# Substitutions in a nanobody against ADP-ribosylation/crystallin J1

The target was ADP-ribosylation/crystallin J1 from Clostridia, possibly a single domain of it.

Target sequence: MILYRPVGSKELELIKKSNYRRFPPRLAEQPIFYPVLNEQYATEIASSWNVKYNEDHRGYVTKFEVDDQYCGQFEVHQVGGPHHKELWVPAEKLDEFNEHIIGEIHIISEFSDR

Starting nanobody, numbered sequentially along the chain: EVQLVESGGGLVQPGGSLTLSCAASGFTFSIFVMAWYRQAPGKKRELVAGVTSDGSTGYMDSVKGRFTISRDNAKNSVYLQMNSLRAEDTAVYYCAARYPSNLDHTYWGQGTLVTVSS

All structures and changes in binding described here were computed, not measured.

## D104I

According to the prediction, D104I made the binder worse at holding the target. Asp104, in the binder's CDR3 loop, had formed salt bridges with the target's Arg5 and Arg26, despite lying near the like-charged Glu11. Isoleucine has no charge to pair with arginine, which probably explained the decline, although the variant could not be placed reliably on the target. The starting sequence remained the working design.

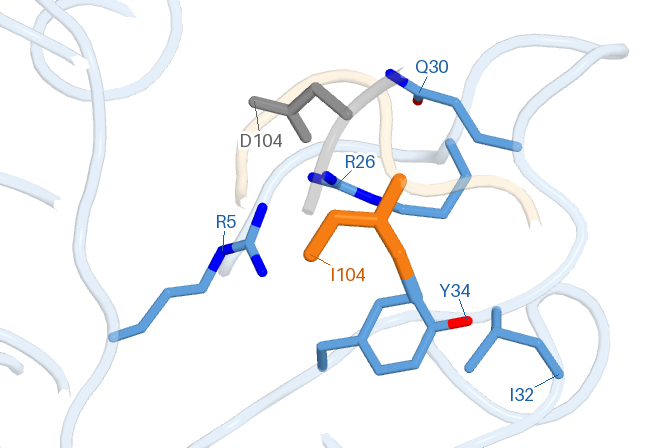
D104I, with the old side chain in gray, the new one in orange, and target residues including Arg5 and Arg26 in blue. Dashes in these pictures mark polar contacts in a single prediction; the text goes by what most predictions agree on, which may be fewer bonds.

## N102D

With N102D, the complex was expected to be more stable. This CDR3 residue rested against the target's Trp49 both as asparagine and as aspartate. The substitution added a negative charge with little change of shape, but the contacts did not reveal why that helped. Asp102 entered the working design.

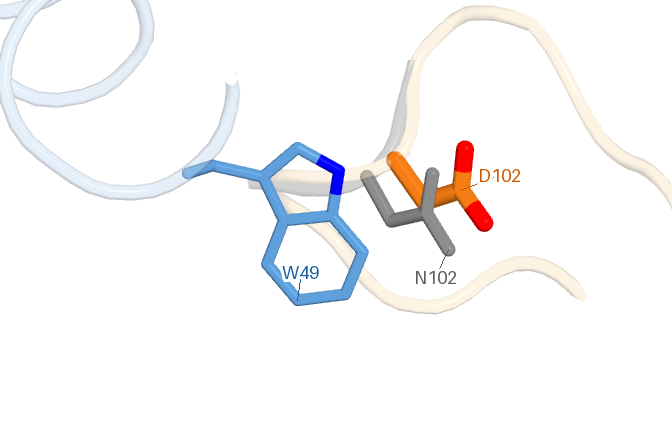
N102D beside the target's Trp49.

## S101L

Versus the working design, S101L was predicted to bind far better. The small, polar serine in CDR3 had touched only the target's Trp49, whereas leucine also reached Tyr41, Glu44 and Ile45. These helical residues offer a largely nonpolar surface, and covering it with a hydrophobic side chain was the likely source of the gain. Leu101 was carried forward.

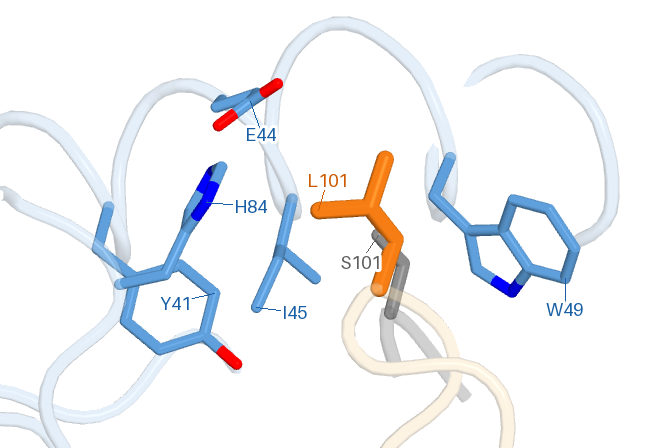
S101L among the target's Tyr41, Glu44, Ile45 and Trp49.

## G58H

G58H improved the binder's predicted hold on the target. Lacking a side chain, Gly58 in CDR2 had only grazed the target's His77 and Trp88. Histidine packed against both and formed a hydrogen bond to the target's Glu75. Its polar ring apparently suited this mix of aromatic and acidic neighbors, even though the binder's Thr52 lost contact with Trp88. His58 was kept.

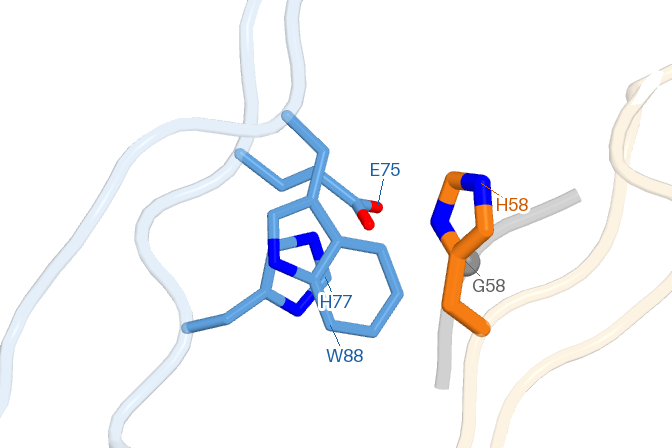
G58H with the target's Glu75, His77 and Trp88.

## Y99W

The modelled complex became far less stable with Y99W. Tyrosine and tryptophan at this CDR3 position both lay against the target's Trp49. Nearby, the binder's Asp102 gained a hydrogen bond to Trp49, while its Leu101 lost contact with that residue. The larger ring may have disturbed the loop's fit, though these shifts did not clearly account for so large a loss. Tyr99 stayed.

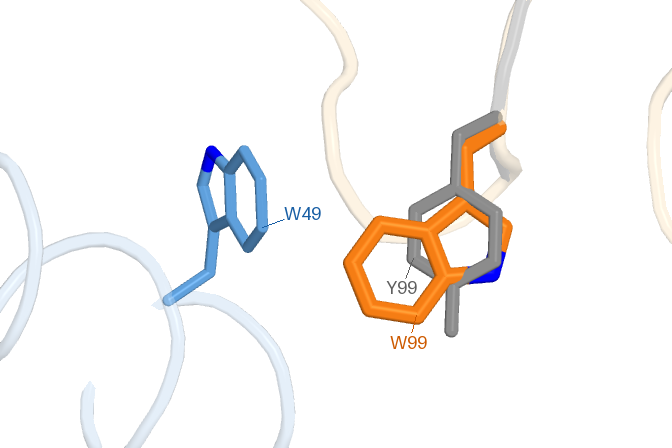
Y99W next to the target's Trp49.

## D104S

Compared with the working design, D104S was computed to bind far worse. Serine preserved a backbone hydrogen bond to the target's Gln30 but gave up the salt bridges to Arg5 and Arg26. Any relief from removing a negative charge near the target's Glu11 seemed too small to compensate, and Asp104 was retained.

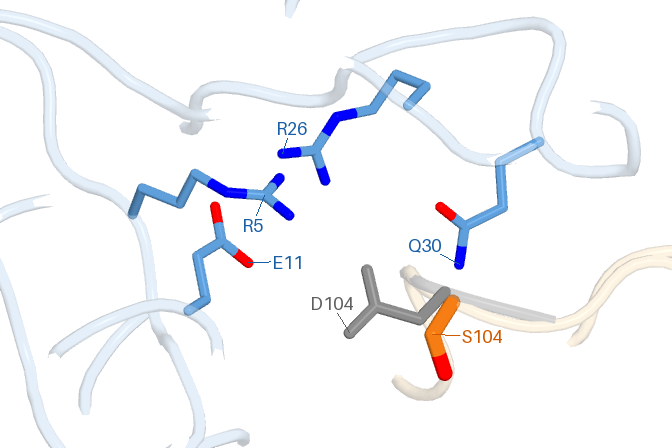
D104S with the target's Arg5, Glu11, Arg26 and Gln30.

## R98W

In the prediction, R98W left the binder far worse at holding the target. Arg98 in CDR3 had packed against the target's Tyr34, hydrogen-bonded to it, and formed a salt bridge with Glu86. Tryptophan offers neither arginine's positive charge nor its flexible reach, a plausible reason for the loss. The variant's position on the target was too uncertain to assign new contacts, and it was set aside.

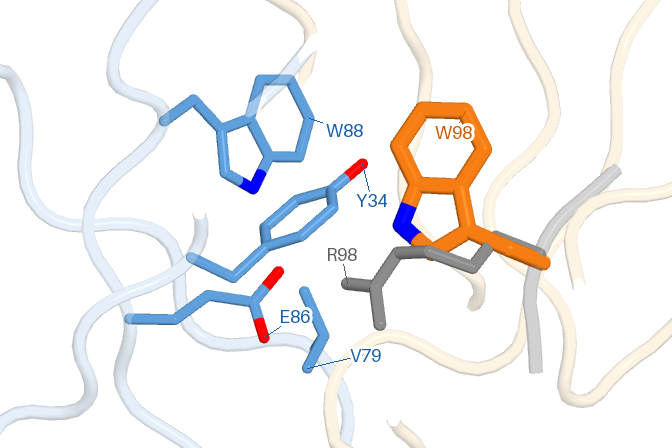
R98W laid onto the working design's pose, near the target's Tyr34, Val79, Glu86 and Trp88.

## Y99R

Once the binder carried Y99R, the complex was predicted to be far less stable. Arginine still lay against the target's Trp49, and the binder's Thr52 regained contact with the target's Trp88, so the contacts did not explain the result. Since tryptophan had also fared badly, the position may have depended on tyrosine's particular size and shape. The working design kept Tyr99.

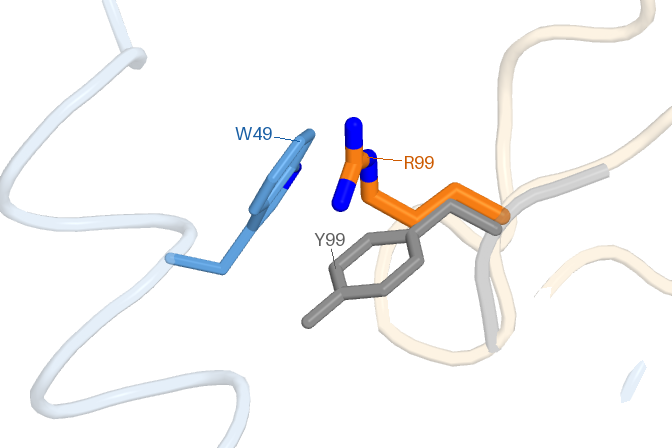
Y99R alongside the target's Trp49.

## D104T

Relative to the working design, D104T had weaker predicted binding. Like serine, threonine kept the backbone hydrogen bond to the target's Gln30 and lost the salt bridges to Arg5 and Arg26. Both polar and nonpolar neutral replacements had now fallen short, suggesting that the negative charge itself mattered. Asp104 remained.

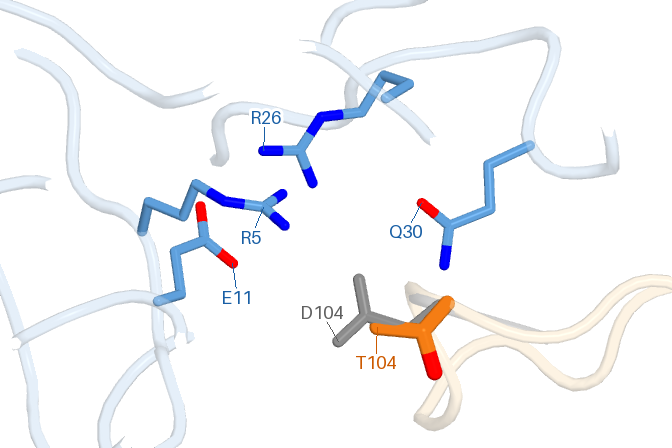
D104T near the target's Arg5, Glu11, Arg26 and Gln30.

## L103W

L103W greatly weakened the binder's computed hold on the target. Leu103 in CDR3 had nestled against the target's Pro6, Tyr34 and Ile45. Tryptophan touched these as well as Arg5, Val36 and Trp49, but its neighbors in the binder suffered. Tyr99 came away from the target's Trp49, Pro100 lost its backbone hydrogen bond to the target's Tyr41, and Leu101 no longer met the target's Glu44. The bulky ring probably made room for itself at the loop's expense, and Leu103 was kept.

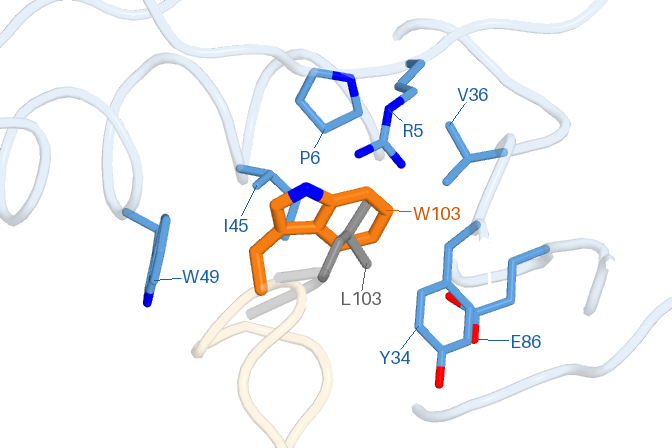
L103W among the target's Arg5, Pro6, Tyr34, Val36, Ile45 and Trp49.

## D54V

A more stable complex was predicted with D54V. Asp54 in CDR2 had made only glancing contact with the target's Gln78, whereas valine packed against it. The binder's Thr52 also gained a hydrogen bond to the backbone of Gln78 and packing against the target's Gln78 and Val79. A compact, uncharged side chain may have let CDR2 settle more closely on this target loop. Val54 joined the working design.

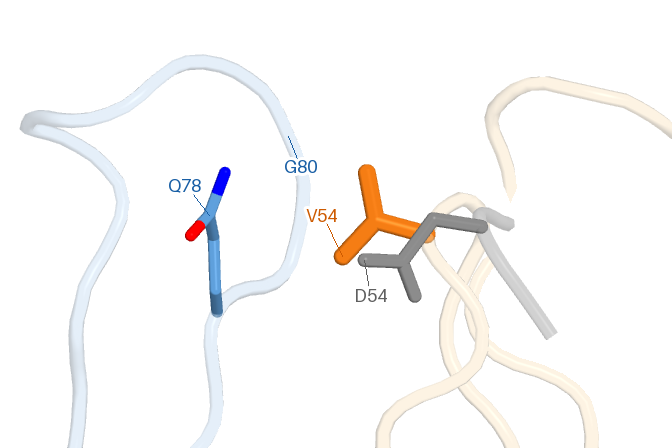
D54V beside the target's Gln78 and Gly80.

## P100M

P100M was expected to bind about as well as the working design. Methionine at this CDR3 position preserved proline's backbone hydrogen bond to the target's Tyr41 and its packing against Val79, and it also reached the target's His84. Keeping the existing interactions may have made the substitution tolerable, but the extra contact brought no clear benefit. Pro100 stayed.

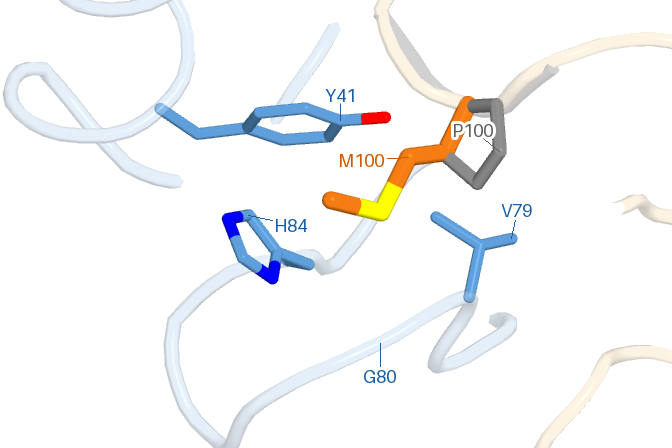
P100M with the target's Tyr41, Val79, Gly80 and His84.

## R98I

According to the prediction, R98I made the binder much worse at holding the target. No dependable arrangement of the complex emerged, so isoleucine's contacts were unknown. Its short hydrocarbon side chain could supply neither the hydrogen bond to the target's Tyr34 nor the salt bridge to Glu86, which likely accounted for the drop. Arg98 was retained.

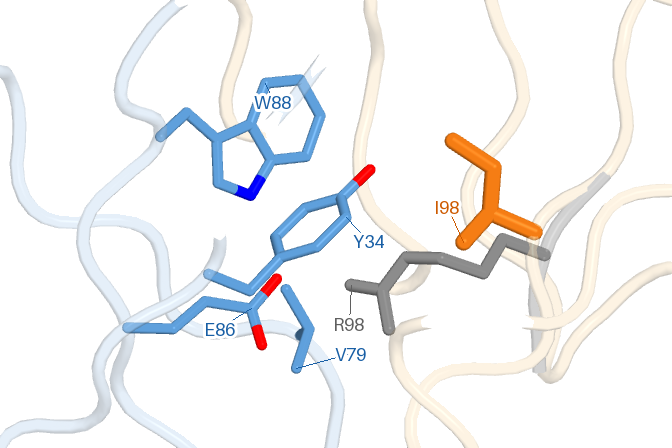
R98I near the target's Tyr34, Val79, Glu86 and Trp88.

## R98W with Val54 present

When R98W was made in the working design that now carried Val54, the computed complex was again far less stable. As before, the variant could not be positioned with confidence. The improvement in CDR2 apparently could not make up for losing arginine's interactions with the target's Tyr34 and Glu86, and the substitution was dropped.

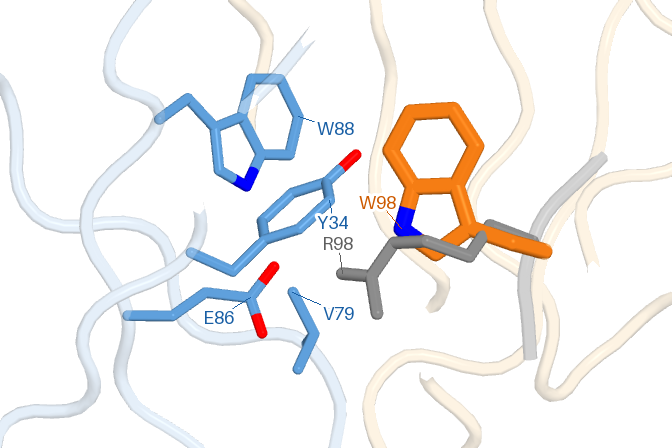
R98W overlaid on the pose of the Val54 working design, with the target's Tyr34, Val79, Glu86 and Trp88.

## S53Y

Against the working design, S53Y was predicted to bind worse. Ser53 in CDR2 had formed a hydrogen bond to the backbone of the target's Val79, which tyrosine exchanged for packing against Val79 and Gly80. The binder's Val54 also lost contact with the target's Gln78, and its Ser56 lost a hydrogen bond to the target's His77. A large ring seemed to fit poorly this close to the target's backbone, and Ser53 stayed.

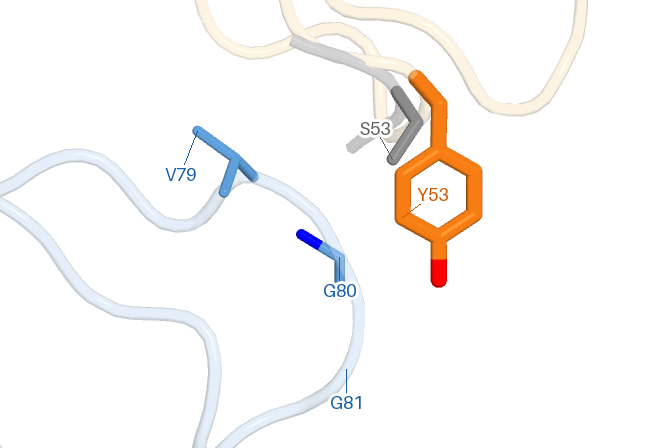
S53Y beside the target's Val79, Gly80 and Gly81.

## L103W with Val54 present

Made in the design carrying Val54, L103W again left the binder with a far poorer predicted hold. Tryptophan touched the same broad patch as before and added a hydrogen bond to the backbone of the target's Pro6. However, the binder's Tyr99 and Leu101 both lost contact with the target's Trp49, and its Pro100 lost the backbone hydrogen bond to the target's Tyr41. Crowding of CDR3 was again the likely cause, and the substitution was not kept.

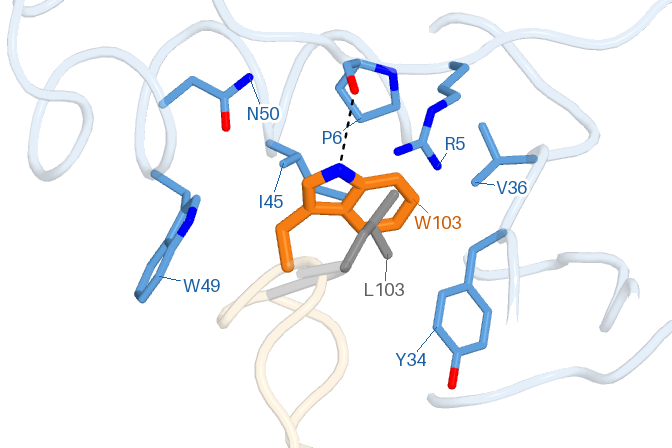
L103W in the Val54 design, with target residues including Pro6, Tyr34, Ile45 and Trp49.

## D54V/G58H/S101L/N102D

The best design overall combined D54V/G58H/S101L/N102D. It was predicted to bind far better than the starting nanobody, and its interface was modelled with confidence.

Final sequence: EVQLVESGGGLVQPGGSLTLSCAASGFTFSIFVMAWYRQAPGKKRELVAGVTSVGSTHYMDSVKGRFTISRDNAKNSVYLQMNSLRAEDTAVYYCAARYPLDLDHTYWGQGTLVTVSS

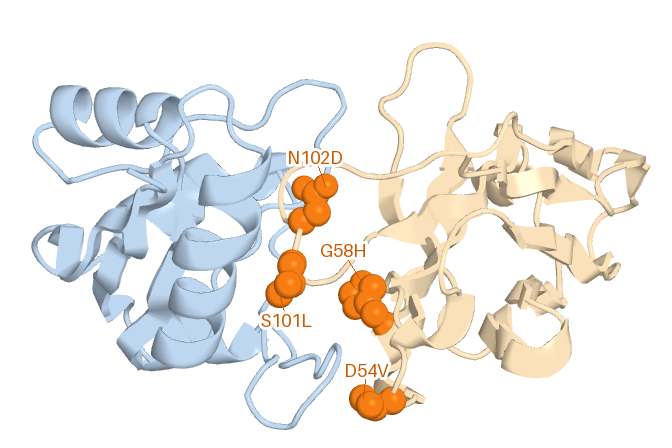
The whole final complex, with the target in pale blue, the binder in pale orange and the D54V/G58H/S101L/N102D side chains as orange spheres.

## What the predictions favored

In the binder's CDR3, the predictions favored complementary charges: Arg98 facing the target's Glu86 and Tyr34, and Asp104 facing its Arg5 and Arg26. Between them, medium-sized hydrophobic side chains suited positions 101 and 103, with Leu101 covering the target's helical surface from Tyr41 to Trp49 and Leu103 meeting its Pro6, Tyr34 and Ile45. The binder's Tyr99 and Asp102 were preferred beside Trp49, for reasons the contacts left unclear, while position 100 accepted proline or methionine.

In CDR2, the predictions favored a close fit along the target's loop from Glu75 to Val79. The binder's small, polar Thr52, Ser53 and Ser56 supplied hydrogen bonds, Val54 supplied compact packing, and His58 reached the target's Glu75, His77 and Trp88. The binder's Val33, Tyr37, Leu47 and Trp108 added nonpolar contacts but were never varied.

The substitutions to avoid were those that removed the charge at binder position 98 or 104, replaced Tyr99 with tryptophan or arginine, or put a bulky aromatic ring at 53 or 103. A larger side chain improved predicted binding where there appeared to be room, as at 58 and 101, and weakened it where the new contacts seemed to unseat the surrounding loop.